The target was acyl carrier protein from Synechococcus sp.

Target sequence: MSQEILEKVRSIVAEQLSVDAAEVKPESNFQNDLGADSLDTVELVMALEEAFDIEIPDEAAEGIATVGDAVSYIQEKKG

Starting binder: SRHLRLSTLLFILASEQLIDLIINAIRNGTLEDPEVRKQIKKKKAQVERDRKMLEKAIEEEIERRLQ

In silico complex, binder last:
Amino acid sequence: MSQEILEKVRSIVAEQLSVDAAEVKPESNFQNDLGADSLDTVELVMALEEAFDIEIPDEAAEGIATVGDAVSYIQEKKG
Amino acid sequence: SRHLRLSTLLFILASEQLIDLIINAIRNGTLEDPEVRKQIKKKKAQVERDRKMLEKAIEEEIERRLQ
Repeated sequence: MSQEILEKVRSIVAEQLSVDAAEVKPESNFQNDLGADSLDTVELVMALEEAFDIEIPDEAAEGIATVGDAVSYIQEKKG
Repeated sequence: SRHLRLSTLLFILASEQLIDLIINAIRNGTLEDPEVRKQIKKKKAQVERDRKMLEKAIEEEIERRLQ
């Protein structure tokens, strides 16, 4: 898991969901652990697309439940 | 463009949620409740982020159509 990508994702998630960066771990679930609702989720996906200059189709977004899932997807698309 | 459409929907939906929060707080007499004020503050921040995203999406769409 890229630490560079993880730290950037952590920063974005902490800001978007108004949580402490220390709470944002690879195993953290956006909805269950970090309090994201469905609108937060859509906004987060769009923020990640912009930050990493990638596209995350709705189908792929459904598979992104944890911070680690997001990092893995971004690594896959950047690699 | 998909980006412009999603940004517009995000802004509209976040704005509607903010209005609902404030209206409910007024009707329930809970505007002074610290937890309610925190929720309103968070939603205001989200609306502002979504507004900036939409503005950028509009600028990008204008640029795209001129080229």

All structures and binding changes described here were predicted by a computational model, not observed in an experiment.

The first step tried p.Leu10Met in the binder's first helix, with p.Lys43Arg and p.Gln46Asn in its second. The original residues had no assignable contacts, because the starting binder could not be placed reliably on the target. Binding dropped, per the model. The variant could not be placed either, leaving the drop unexplained, and the starting binder remained the parent sequence.

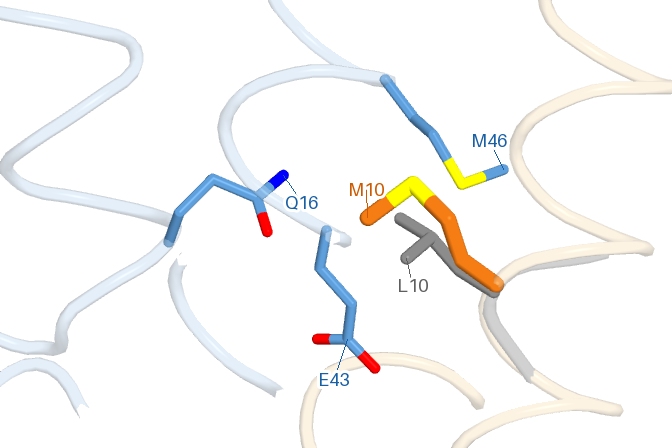
The site of p.Leu10Met, with the old binder laid onto the new pose, the old side chain gray, the new one orange, and target Gln16, Glu43 and Met46 blue. Dashes in these pictures mark polar contacts in a single prediction; the text follows the consensus of the predictions, so the two can differ.

The second step made p.Lys42Arg and p.Asp50Thr in the second helix, again with no known contacts to start from. Introducing them greatly increased the predicted affinity. The binder now took up a defined position, with Arg42 against target Ser18 and Thr50 against target Glu43. An aspartate at position 50 would probably have repelled that glutamate, although neither mutation was tested alone. Both were carried into the new parent sequence.

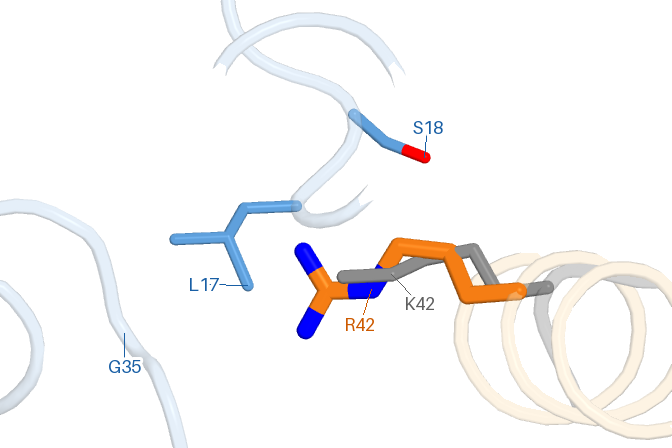
The site of p.Lys42Arg, with target Leu17, Ser18 and Gly35.

Next came p.Lys43Met and p.Arg49Val in the second helix. Binder Lys43 had formed a salt bridge with target Asp37. Binder Arg49 had rested on target Gln16, hydrogen-bonded to its backbone and formed a salt bridge with target Glu43. Judged against the parent sequence, the effect on predicted binding was a large reduction. The variant had no dependable placement, plausibly because two positive charges facing an acidic surface had become hydrophobic side chains.

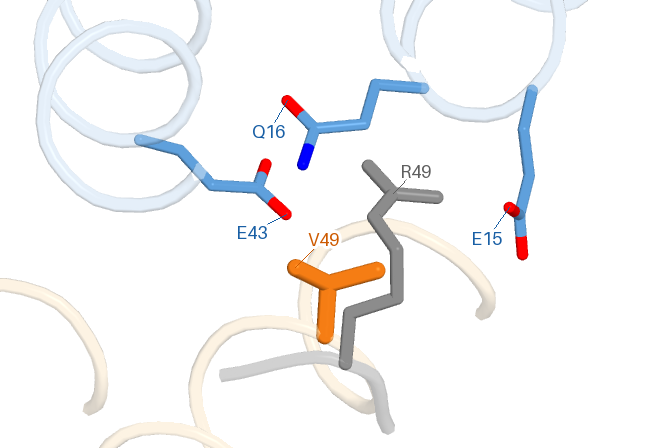
The p.Arg49Val variant laid onto the parent pose, with target Glu15, Gln16 and Glu43.

The fourth step combined p.Leu10Phe, p.Leu13Met and p.Arg49Gln. Binder Leu10 had nestled among target Leu39, Val42, Glu43 and Met46, while Leu13 touched target Leu39 and Arg49 linked target Gln16 and Glu43. With these mutations, the binder was predicted to hold the target far less firmly. No clear binding mode remained. Glutamine could not supply the salt bridge, and phenylalanine may have crowded a site suited to leucine.

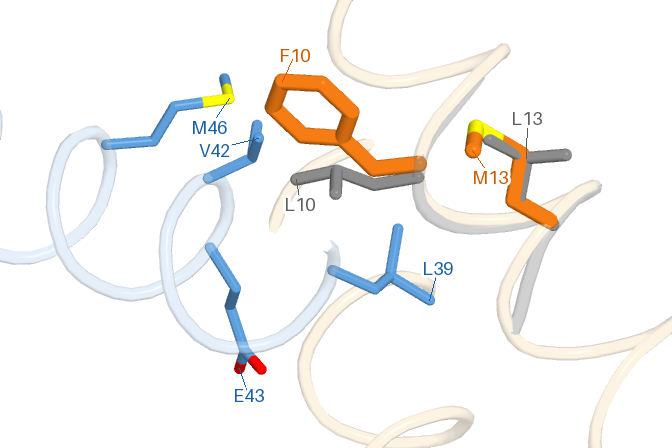
The sites of p.Leu10Phe and p.Leu13Met on the parent pose, with target Leu39, Val42, Glu43 and Met46.

The fifth step tried p.Arg2Asn, p.Gln46Phe and p.Arg49His. Binder Arg2, early in the first helix, had paired with target Asp58. Binder Gln46 had leaned on target Leu39 and hydrogen-bonded to target Asp40 and Glu43, the latter shared with Arg49 of the binder. Binding fell steeply, per the model, and the complex became uncertain. The likely cause was the loss of several polar partners for the target's carboxylates.

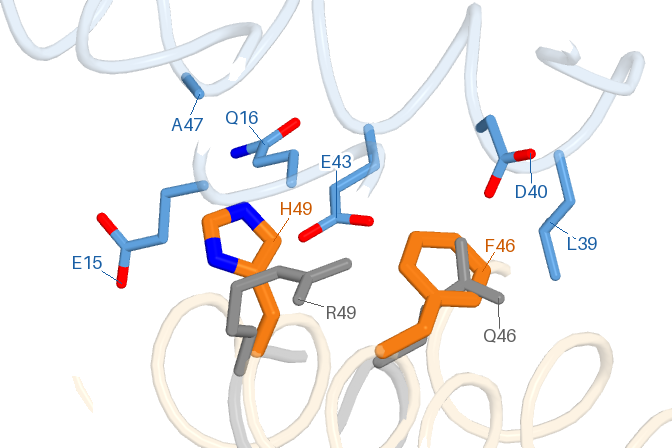
The sites of p.Gln46Phe and p.Arg49His on the parent pose, with target Gln16, Leu39, Asp40 and Glu43.

The sixth step paired p.Arg49Lys with p.Glu60Arg. Binder Arg49 had spanned target Gln16 and Glu43, while Glu60, farther along the second helix, lay near the like charge of target Glu50. Introducing the pair sharply decreased the computed affinity, and the binder could no longer be placed with confidence. Lysine keeps the charge but lacks arginine's broad, flat array of hydrogen-bond donors, which may have mattered. Harm from the new Arg60 could not be excluded.

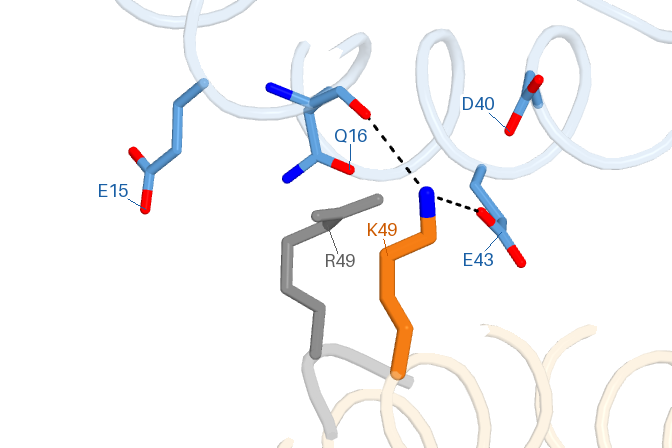
The site of p.Arg49Lys, with target Glu15, Gln16, Asp40 and Glu43.

Then came p.Arg2Thr, p.Gln46Glu and p.Arg49Thr, at residues that had together engaged target Gln16, Leu39, Asp40, Glu43 and Asp58. Relative to the parent sequence, the modelled effect on binding was a large reduction. No reliable complex emerged. Removing two positive charges and adding a negative one probably set the binder at odds with the target's acidic face.

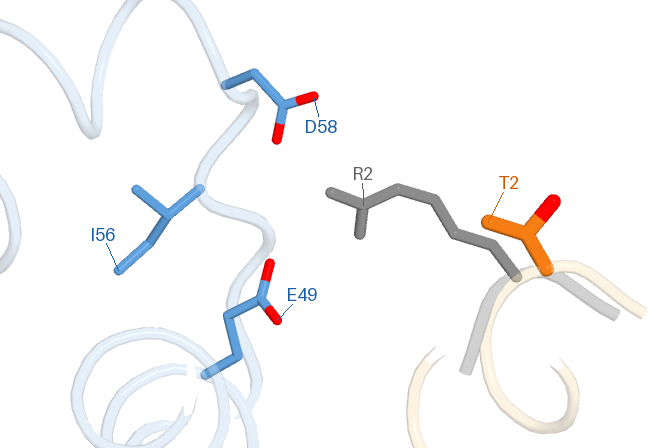
The p.Arg2Thr variant laid onto the parent pose, with target Glu49, Ile56 and Asp58.

The eighth step made p.His3Glu, p.Leu6Ile and p.Gln46Lys. In the first helix, His3 had grazed target Met46 and Leu6 had pressed against it, while binder Gln46 hydrogen-bonded to target Asp40 and Glu43. The resulting binder was expected to hold the target much less firmly, and its position was unresolved. Although lysine complements nearby acids in charge, it may have been unable to reproduce the amide's hydrogen-bond geometry. The other two mutations could also have contributed.

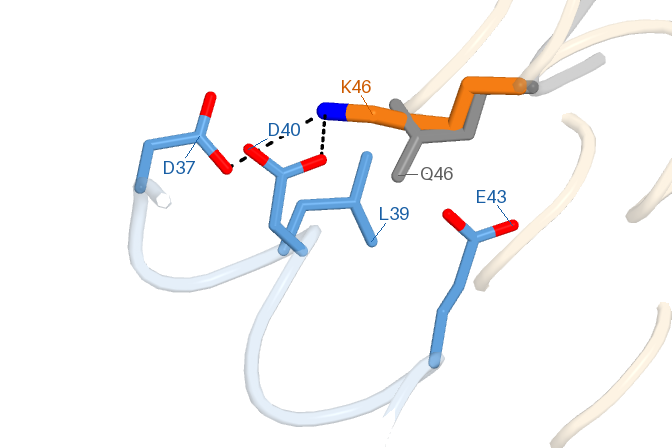
The site of p.Gln46Lys, with target Asp37, Leu39, Asp40 and Glu43.

The ninth step tried p.Ala14Phe, p.Arg42Ile and p.Lys56Met. Binder Ala14, in the first helix, had just reached target Leu39. In the second, Arg42 had rested on target Ser18 and Lys56 had formed a salt bridge with target Glu50. Binding held roughly steady, per the model. Phe14 now lay against target Leu39 and Glu43, Ile42 kept the serine contact and Met56 only brushed target Glu50, while binder Leu10 lost touch with target Met46. Added packing may have offset the losses, or those contacts mattered little. The parent sequence was kept.

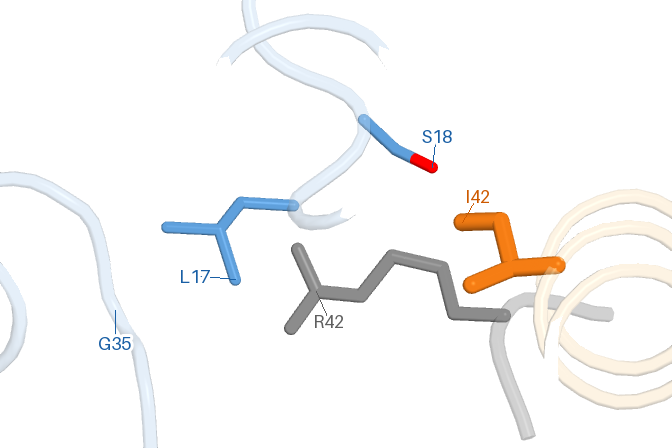
The site of p.Arg42Ile, with target Leu17, Ser18 and Gly35.

The tenth step brought p.Arg42His, p.Lys43Tyr and p.Lys56Asn, at residues that had met target Ser18, Asp37 and Glu50, respectively. Introducing them decreased the predicted affinity. His42 touched target Leu17 and hydrogen-bonded to target Ser18 and Asp40, but Tyr43 scarcely reached target Asp37 and Asn56 made no lasting contact. The new hydrogen bonds apparently did not repay the lost salt bridges.

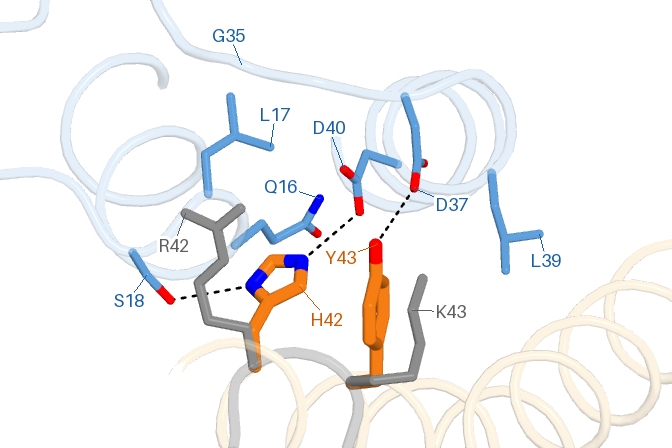
The sites of p.Arg42His and p.Lys43Tyr, with target Leu17, Ser18, Asp37 and Asp40.

The next mutations were p.Leu13Phe and p.Glu60Asp. Binder Leu13 had contacted target Leu39, and Glu60 had sat near target Glu50. Against the parent sequence, the predicted effect on binding was about neutral. Phe13 kept the leucine contact, and Asp60 had no stable partner. Neither a larger hydrophobic group nor relief of the like-charge pairing seemed to add much, and neither mutation was retained.

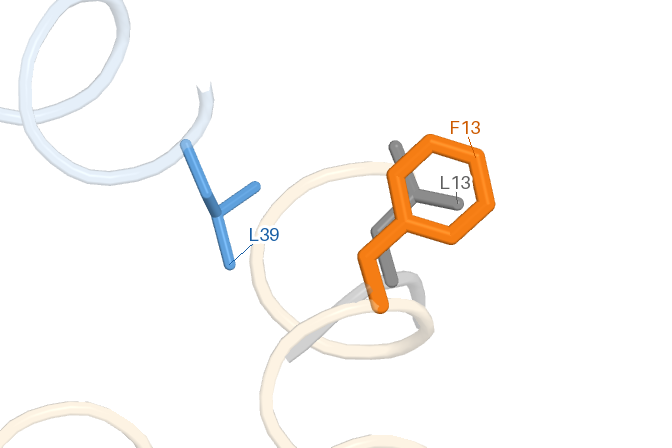
The site of p.Leu13Phe, with target Leu39.

The twelfth step made p.Leu10Thr and p.Gln46Asp. Binder Leu10 had covered the patch around target Val42 and Met46, and binder Gln46 had hydrogen-bonded to target Asp40 and Glu43. With this pair, the modelled binder held the target far less firmly. Thr10 still met target Leu39, Val42 and Glu43 but missed Met46, and binder Asp46 kept only target Leu39. Binder Arg42, Arg49 and Thr50 also lost packing, though Arg2 and Leu9 gained contacts. Replacing a hydrogen-bond donor with an acid among acids was a likely cause, perhaps compounded by the smaller, more polar threonine.

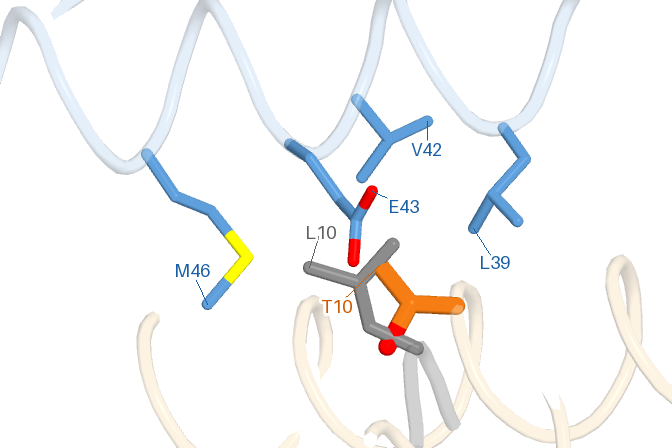
The site of p.Leu10Thr, with target Leu39, Val42, Glu43 and Met46.

The thirteenth step tried p.Arg2His, p.His3Asn and p.Lys56Gln. Binder Arg2 and Lys56 had formed salt bridges with target Asp58 and Glu50, respectively, and His3 had skimmed target Met46. Binding dropped, per the model. His2 and Asn3 found no consistent partners, while Gln56 hydrogen-bonded to target Glu50. Weaker charge attraction at both ends of the interface offered a plausible explanation.

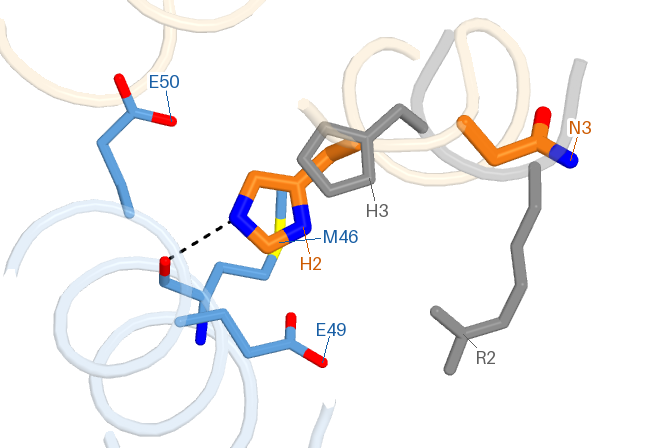
The sites of p.Arg2His and p.His3Asn, with the old binder laid onto the new pose beside target Met46, Glu49 and Glu50.

The fourteenth step combined p.Leu10Asp, p.Leu13Val and p.Lys56His. Both leucines had lain on the patch around target Leu39, and Lys56 had paired with target Glu50. Introducing these mutations greatly decreased the computed affinity and left no trustworthy placement. Burying an aspartate against hydrophobic residues and beside target Glu43 was probably costly, and the shorter valine may have weakened packing further.

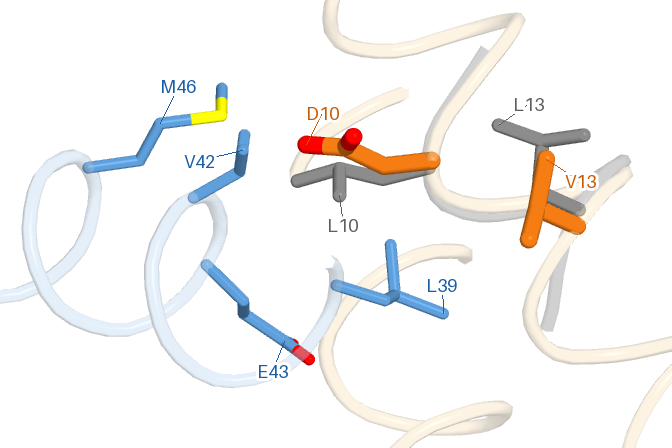
The sites of p.Leu10Asp and p.Leu13Val, with target Leu39, Val42, Glu43 and Met46.

Next were p.Leu6Phe, p.Gln17His and p.Glu60Asp. Binder Leu6 had rested on target Met46, Gln17 in the same helix had lightly touched target Asp37 and Leu39, and Glu60 had neighboured target Glu50. Compared with the parent sequence, the effect on predicted binding was a reduction. Phe6 and His17 kept their predecessors' contacts, Asp60 had no steady one, and binder Leu10 lost target Met46. That same loss had been tolerated in the ninth step, so the contacts did not clearly explain the result.

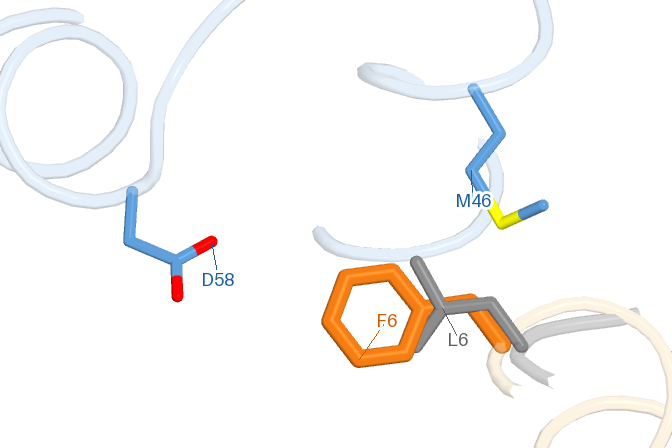
The site of p.Leu6Phe, with target Met46 and Asp58.

The sixteenth step made p.His3Arg, p.Ser7Ala and p.Glu48Lys. Binder His3 and Ser7 had only grazed target Met46, and Glu48, in the second helix, had no regular contact. With these mutations, the binder was predicted to hold the target more firmly. Arg3 formed a salt bridge with target Glu49, as did Arg2, and binder Met53 gained contact with target Glu43. Ala7 still grazed target Met46, and Lys48 remained unpartnered. The new salt bridges and a more positive overall charge probably helped, though no mutation was isolated. All three entered the parent sequence.

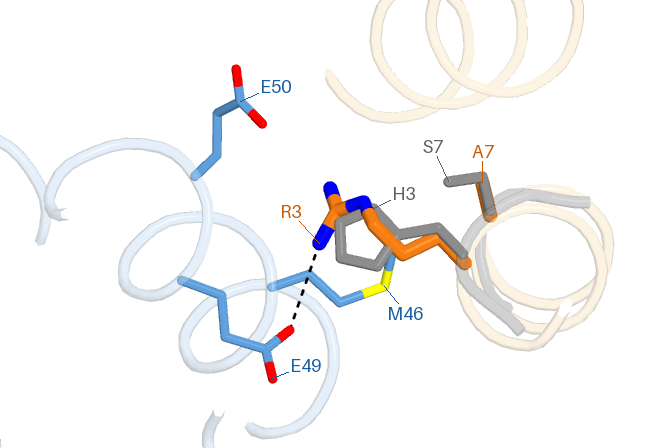
The sites of p.His3Arg and p.Ser7Ala, with target Met46, Glu49 and Glu50.

The seventeenth step tried p.Leu10Ile, p.Arg42Asn and p.Arg49Lys. In the updated parent sequence, Leu10 had contacted target Leu39, Val42 and Glu43, Arg42 had touched target Ser18 and paired with target Asp40, and Arg49 had linked target Gln16 and Glu43. Binding dropped sharply, per the model. Ile10 and Lys49 kept the same partners, but Asn42 disengaged. Binder Leu13 and Met53 lost target Leu39 and Ala47, respectively, while Arg2 and Arg3 gained hydrogen bonds to the target's backbone. The lost salt bridge and looser packing may have contributed, and lysine again appeared an imperfect substitute for Arg49.

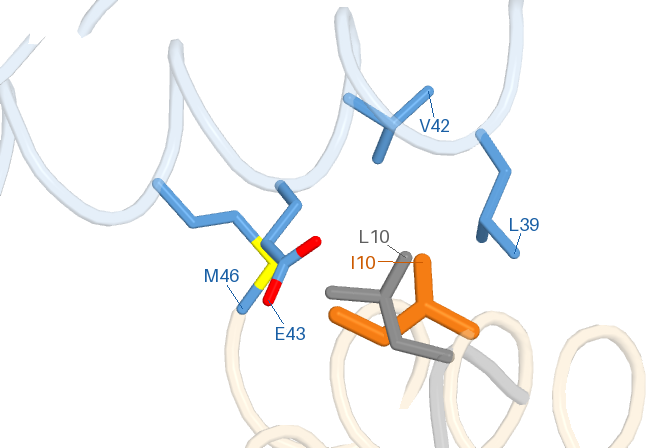
The site of p.Leu10Ile, with target Leu39, Val42, Glu43 and Met46.

The best design overall came from the sixteenth step and carried p.His3Arg, p.Ser7Ala, p.Lys42Arg, p.Glu48Lys and p.Asp50Thr. It had a confidently modelled interface and was predicted to bind far better than the starting binder.

Final sequence: SRRLRLATLLFILASEQLIDLIINAIRNGTLEDPEVRKQIKRKKAQVKRTRKMLEKAIEEEIERRLQ

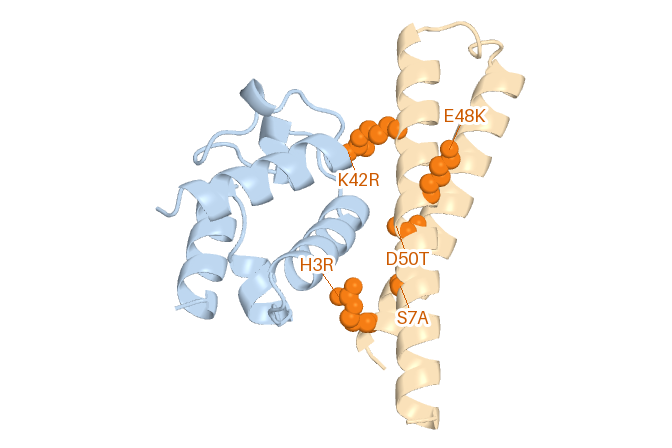
The whole final complex, with the target pale blue, the binder pale orange and the side chains that differ from the start as orange spheres.

Taken together, the predictions favored a hydrophobic strip bordered by positive charges and hydrogen-bond donors. Binder Leu6, Leu10, Leu13 and Met53 supplied the strip, covering the target helix from Leu39 to Ala47. Beside it, the predictions favored glutamine at binder position 46, for target Asp40 and Glu43, and arginine at 49, for target Gln16 and Glu43. Every variant that altered either fared worse, although always alongside other mutations. A small, uncharged threonine suited position 50. At the edges, basic side chains at binder positions 2, 3, 42, 43 and 56 met the target's acids, with some latitude at 42 and 56, while aromatic rings at 13 and 14 appeared tolerable without clear benefit. The predictions argued against acidic residues at binder positions 46 and 50, polar or charged residues at 10, lysine as a stand-in for Arg49, and giving up several salt bridges at once.